# Designing a nanobody against a Nonomuraea STAS domain protein

The target is a STAS domain-containing protein from an unclassified Nonomuraea.

Target sequence: MQLSVRLVPVGDTTLVIALAGELDPTTGPVLAAFLDPLPHSRVKYVVVAAGDLWFCDLNGLHQLAATHQAMQAKGGHLAVAEARPPLCRLIELMTEHARTAIPVFATMPDALADTDVEIYEATTPIRPVPRHLPRLRGARFPRTARKSHDR

Starting nanobody, numbered sequentially rather than by an antibody scheme: QVQLVESGGGLVQAGGSLRLSCAASGLTVSTYNMGWFRQAPGKEREFVAAISYNGKIDYADSVKGRFTISRDNSKNTQYLQMNSLKPEDTAVYYCAATIIYGLRREENYRYWGQGTQVTVSS

Modelled complex:
């Protein structure tokens, strides 16, 4: 059984944890090493990227739920993004049985939008850059605007 | 086994009001994201309103200010109060439930009711 864990800090209080492989009793201790410090850290929001998590048992889900409760105590949460259908089903069963709801998002951008991270969206056609924002440089396309940041 | 059963549809004159109900069994409405969608004849199904498990509410622009979504956890039921109805509100209305956020996207909803007809005459 293998589990890969990648940590991606985003801003000051949000942590993305990308899980790949299998979360089971033999790999659970590896994840615990990364989760156990979080209650005493500055992290308030955890987003678990689960698109490559092929297996997760109830013990693994309990580790995520315990971290979620610790983040809620700080006014934040743990969310799961891109969960495959078996994990969605397991979370649903835990929600009904334990009345504990871990937020689930279909995509990473949606999950990050529910944290204190700022999300910028552009659509086509590209809208003009507000003229009060100093420009980041050149090729006019964009970026913008800022308050006054450069370029 | 999960069931969502809509009721409260019917015929109403423009400017009138209806209250739709969605009674759930096999799931607990307070732990799911609950939504309403509608489909007019010859059109694609479109988002109307949703309430997340933690109480956040979203409305389609076309109904904002006229429709109110709510739930009664003791009855395991969600509601859609529809006021100032217009002929363009005529559709089959569907209750839906999911644990997945992204509440405007119908593909995120796992459970669906059979629908209730709302007809608004001019």
């Amino acid at each position: 059984m293998q589990l890969s864990v990648r940590l991606v800090p985003v801003g000051d209080t949000t942590l993305v944890i990308a899980l790949a492989g299998e979360l089971d009793p033999t790999t659970g201790p590896v994840l615990a090493a990364f989760l156990d410090p979080l209650p005493h850290s500055r992290v308030k929001y955890v987003v678990v990227a689960a698109g490559d998590l092929w297996f997760c048992d109830l013990n693994g889900l309990h580790q995520l739920a315990a971290t979620h409760q610790a983040m809620q105590a700080k006014g934040g949460h743990l969310a799961v993004a891109e969960a495959r259908p078996p994990l969605c089903r397991l979370i649903e069963l835990m929600t009904e049985h334990a009345r504990t709801a871990i937020p689930v998002f279909a995509t990473m951008p949606d999950a990050l939008a529910d944290t204190d991270v700022e999300i910028y969206e552009a659509t086509t056609p590209i809208r003009p850059v507000p003229r009060h924002l100093p420009r980041l440089r050149g090729a006019r396309f964009p970026r913008t605007a800022r308050k006054s940041h450069d370029r | 086994q999960v069931q969502l059963v809509e009721s409260g549809g019917g015929l109403v004159q423009a400017g009138g009001s209806l209250r739709l109900s969605c009674a759930a069994s096999g799931l607990t409405v307070s732990t799911y994201n609950m939504g309403w969608f509608r489909q007019a004849p010859g059109k694609e199904r479109e988002f109307v309103a949703a309430i997340s498990y933690n109480g956040k509410i979203d409305y389609a622009d076309s109904v904002k200010g006229r429709f109110t979504i709510s739930r009664d956890n003791s009855k395991n039921t969600q509601y859609l109060q529809m006021n100032s109805l217009k002929p363009e509100d005529t559709a089959v209305y569907y209750c839906a439930a999911t644990i997945i956020y992204g509440l405007r996207r119908e593909e995120n909803y796992r459970y669906w009711g059979q629908g209730t007809q709302v007809t608004v005459s001019s």

Every structure and binding outcome described here is a computational prediction, not a measurement.

## Facing the target helix around Glu92

The first round tries Arg110→Tyr in the binder's CDR3 loop, and our model estimates that it diminishes binding. Arg110 rests against the target's Arg89, an awkward pairing of like charges. Tyrosine removes the charge, but the variant has no reliable predicted pose, so contacts cannot explain the loss. The ring may simply fit poorly here, and the starting design stays.

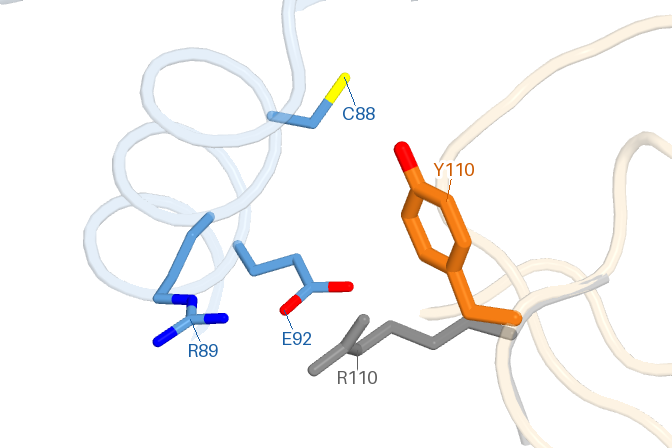
Arg110→Tyr beside target Cys88, Arg89 and Glu92, with the old side chain in gray, the new one in orange and target residues in blue. Only one of the repeated predictions is pictured each time, with dashes for its possible hydrogen bonds; the text follows the consensus of the predictions, so the two can differ.

Next is Tyr32→Arg in CDR1, whose predicted affinity exceeds that of the starting design. The tyrosine lies against the target's Glu92 and Glu96 and hydrogen-bonds to Glu92. Arginine stays against Glu92 and forms salt bridges with both glutamates, so a basic side chain appears to suit this acidic patch. The edit is carried forward.

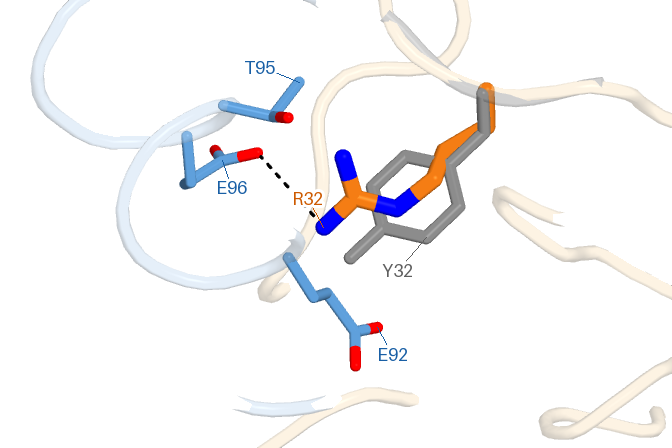
Tyr32→Arg with target Glu92, Thr95 and Glu96.

## CDR3 near target Ala106 and Asp110

Ile100→Met, in CDR3, leaves the nanobody a weaker binder in the prediction. Isoleucine sits against the target's Ala106, and methionine reaches Val104 as well. The extra contact brings no gain, perhaps because a flexible chain fits less snugly than a branched one. Ile100 stays.

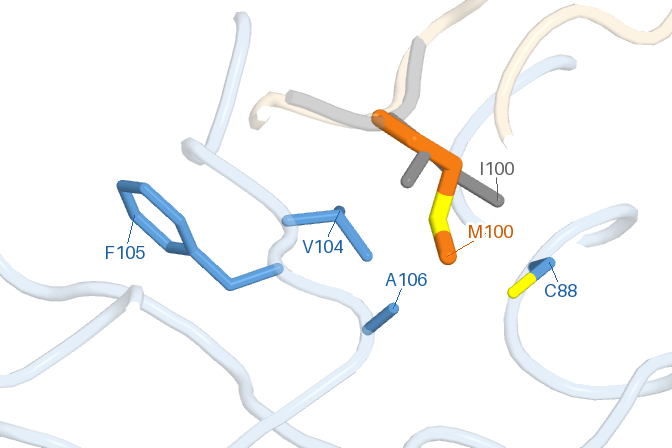
Ile100→Met with target Val104, Phe105 and Ala106.

A quick pass on Arg105→Asn, also in CDR3, predicts little change in binding. Arginine makes a salt bridge with the target's Asp110, whereas asparagine finds no lasting partner. That bridge may contribute little, as is common for charge pairs open to water. With nothing gained, Arg105 remains.

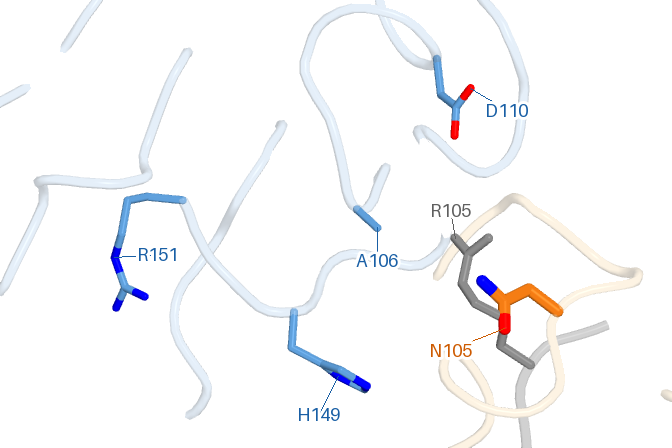
Arg105→Asn with target Ala106 and Asp110.

Our model estimates that Ile100→Val reduces binding. Both side chains touch the target's Ala106, so the contacts alone do not explain the difference. Valine keeps the branching but is one carbon smaller, and it may fill the space less completely. The edit is dropped.

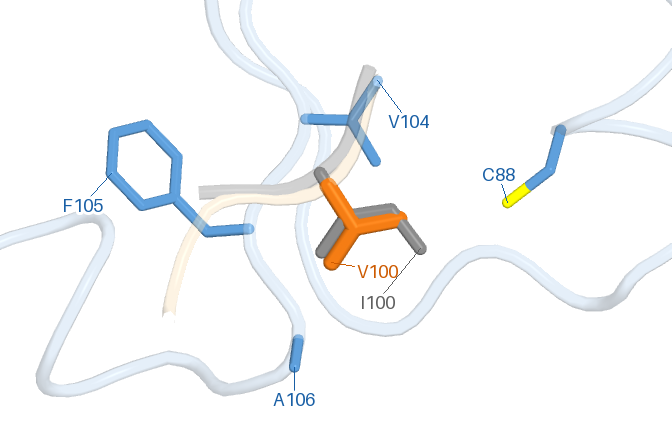
Ile100→Val with target Cys88, Val104, Phe105 and Ala106.

## CDR1's contacts and CDR3's isoleucines

With Leu27→Ile in CDR1, computed affinity roughly equals that of the best design so far. Leucine only grazes the target's Glu96. Isoleucine brushes Glu92 and Glu96, and the binder's pose shifts. The position seems too peripheral for this swap to matter, and Leu27 is retained.

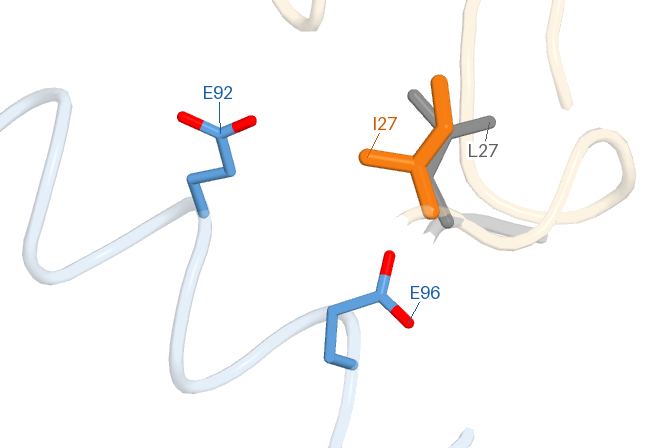
Leu27→Ile with target Glu92 and Glu96.

Ile100→Asn makes the nanobody a far weaker binder in the model. Where isoleucine rests on the target's Ala106, the asparagine variant cannot be placed with confidence. Asparagine is similar in size but polar, which suggests that this spot needs a hydrophobic side chain. The edit is discarded.

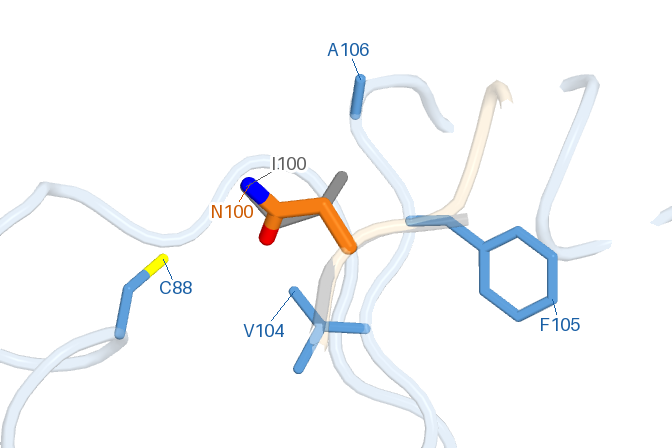
Ile100→Asn with target Val104, Phe105 and Ala106.

In the next round, Arg32→His looks neutral for predicted binding. Histidine still lies against the target's Glu92 and hydrogen-bonds to it, but the salt bridges to Glu92 and Glu96 disappear. Elsewhere, the binder's Arg110 stops packing against target Arg89. Salt bridges at position 32 therefore seem dispensable if a suitable polar group engages Glu92, though the contacts leave unclear why histidine does this better than the original tyrosine. Arg32 stays.

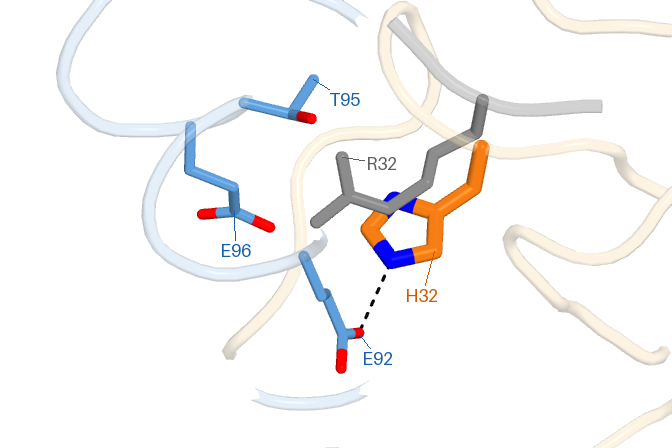
Arg32→His with target Glu92, Thr95 and Glu96.

For Thr28→Tyr in CDR1, our model estimates diminished binding. Threonine hydrogen-bonds to the target's Glu96 through both its backbone and its side chain, and tyrosine keeps only the backbone bond. Its hydroxyl probably sits too far out to stand in for threonine's, so Thr28 is kept.

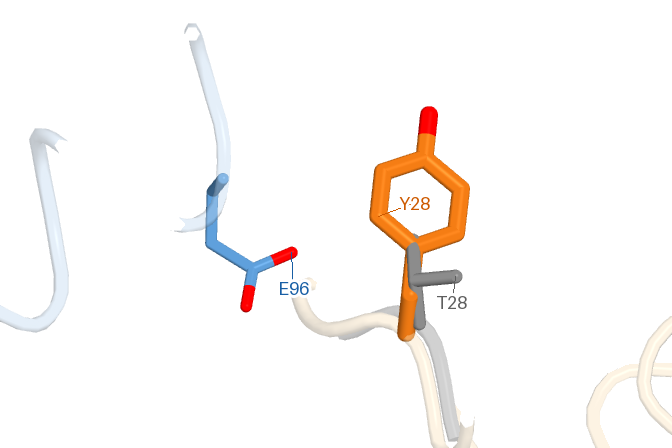
Thr28→Tyr with target Glu96.

The predicted affinity with Ile99→Asn, in CDR3, trails far behind that of the best design so far. Ile99 nestles against Cys88, Ile91 and Glu92 on the target helix, while the variant yields no dependable pose. An amide likely pays to shed its water against this largely nonpolar surface and gets little back. Ile99 remains.

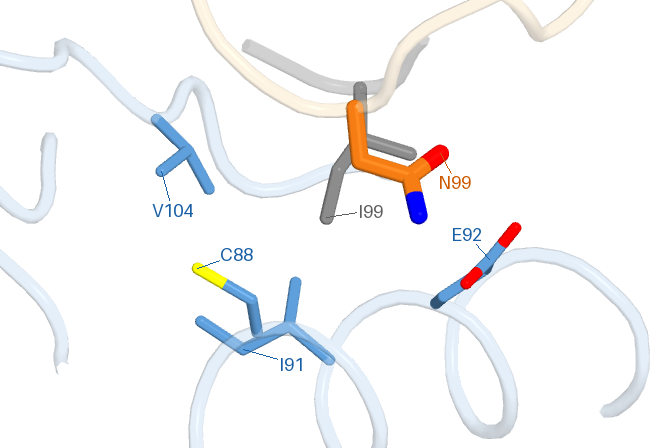
Ile99→Asn, with the variant laid onto the earlier design's pose, beside target Cys88, Ile91, Glu92 and Val104.

Ile100→Arg is expected to leave the nanobody a much weaker binder. Isoleucine's contact with target Ala106 gives way to an uncertain pose. A long, charged side chain seems ill suited to a site where even methionine and valine fall short, and the edit is dropped.

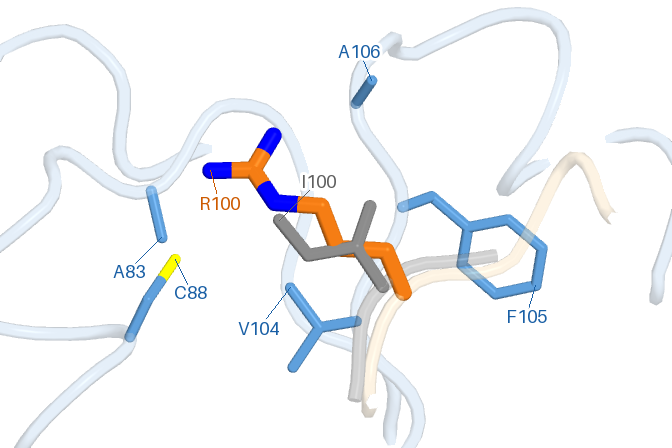
Ile100→Arg with target Ala83, Cys88, Val104, Phe105 and Ala106.

A quick pass on Arg32→Asp predicts a large loss of binding. Arginine pairs with the target's Glu92 and Glu96, but with aspartate the model finds no convincing arrangement. Repulsion between the new negative charge and those glutamates is the likely cause. Arg32 is retained.

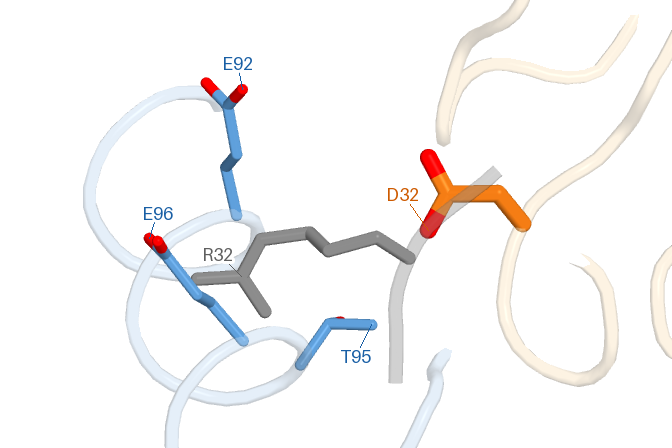
Arg32→Asp with target Glu92, Thr95 and Glu96.

## Along the target from Arg89 to Arg99

Our model estimates that Thr31→Leu, in CDR1, boosts binding. Threonine touches the target's Thr95, and leucine holds that contact while extending to Arg99 in the loop after the helix. The binder's Thr28 also gains a hydrogen bond to Arg99. Leucine may lean on the arginine's hydrocarbon stem and steady it for that bond. The edit joins Arg32 in the best design so far.

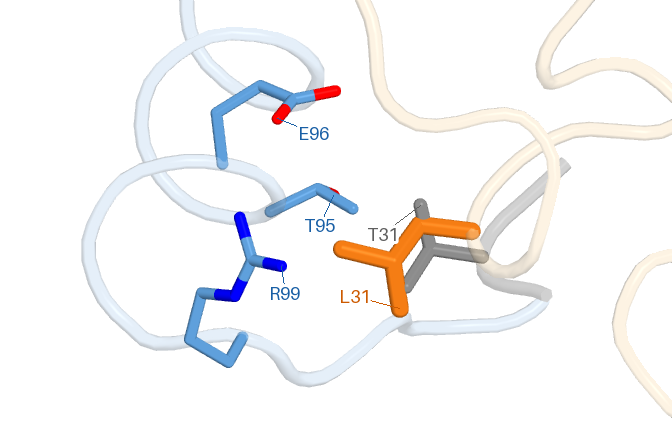
Thr31→Leu with target Thr95, Glu96 and Arg99.

The modelled affinity conferred by Arg110→Asn exceeds that of the best design so far. At this stage Arg110 has a salt bridge to the target's Glu92, yet it still presses against the positive Arg89. Asparagine hydrogen-bonds to Glu92 and leaves Arg89 alone. Since tyrosine fares worse here, losing the charge is probably not enough: the replacement also seems to need a compact, polar shape. Asn110 is carried forward.

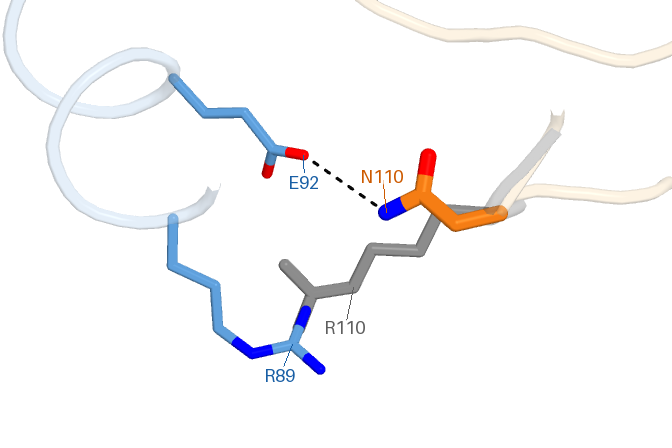
Arg110→Asn with target Arg89 and Glu92.

Arg32→Ile leaves the nanobody a weaker predicted binder. In the current design, arginine lies against the target's Glu92 and forms a salt bridge with Glu96. Isoleucine makes no consistent contact, presumably because a short nonpolar chain has little to offer these carboxylates. Arg32 stays.

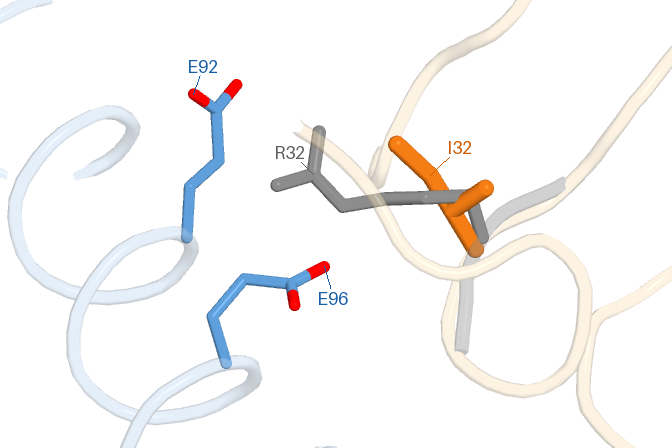
Arg32→Ile with target Glu92 and Glu96.

## The backbone pairing at target Val104

A quick pass on Tyr101→Gly, in CDR3, predicts that it helps binding. Tyrosine rests on the target's Pro103 and Phe105 while its backbone hydrogen-bonds to the backbone of Val104. Glycine gives up the ring's contacts and keeps that bond. The contacts do not explain the gain, though glycine's flexibility might let the loop settle with less strain. The edit is kept.

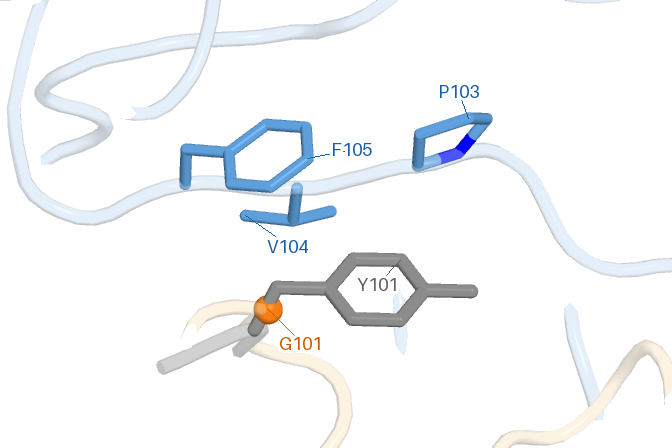
Tyr101→Gly with target Pro103, Val104 and Phe105.

## The whole interface

The best design overall carries Thr31→Leu + Tyr32→Arg + Tyr101→Gly + Arg110→Asn. It is predicted to bind far better than the starting nanobody, and its interface is modelled with confidence.

Final sequence: QVQLVESGGGLVQAGGSLRLSCAASGLTVSLRNMGWFRQAPGKEREFVAAISYNGKIDYADSVKGRFTISRDNSKNTQYLQMNSLKPEDTAVYYCAATIIGGLRREENYNYWGQGTQVTVSS

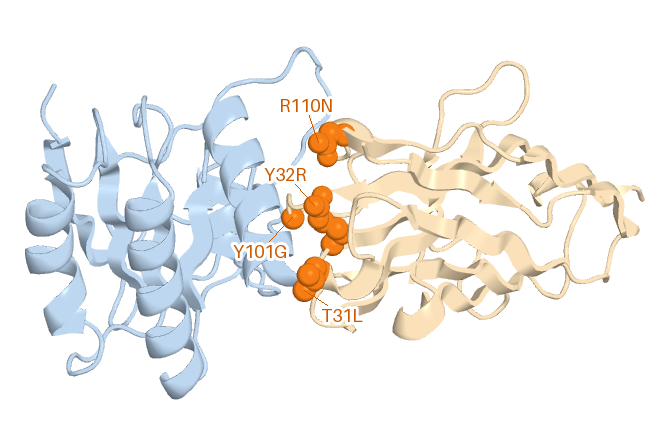
The final complex, with the target in pale blue, the binder in pale orange and the side chains that differ from the start as orange spheres.

The predictions favor a hydrophobic center in CDR3, with the binder's Ile99 against target Cys88, Ile91, Glu92 and Val104, and its Ile100 against target Phe105 and Ala106. Isoleucine outperforms every replacement tried at either position. Next door, binder position 101 pairs with target Val104 through its backbone, and glycine serves better there than tyrosine.

Around the target's Glu92 and Glu96, the predictions favor hydrogen-bond donors and well-placed positive charge. On the binder, that means threonine at 28, arginine or histidine at 32, and a compact, neutral asparagine at 110, alongside the unedited Tyr111. Leucine at 31 extends the packing from target Thr95 to Arg99. Binder positions 27 and 105 seem less sensitive, judging from a single edit at each.

The choices to avoid, by these predictions, are polar or charged side chains in place of the binder's central isoleucines and an acidic residue at 32, which bring the largest losses. Methionine or valine at 100, isoleucine at 32, and a bulky tyrosine at 28 or 110 are also expected to weaken binding.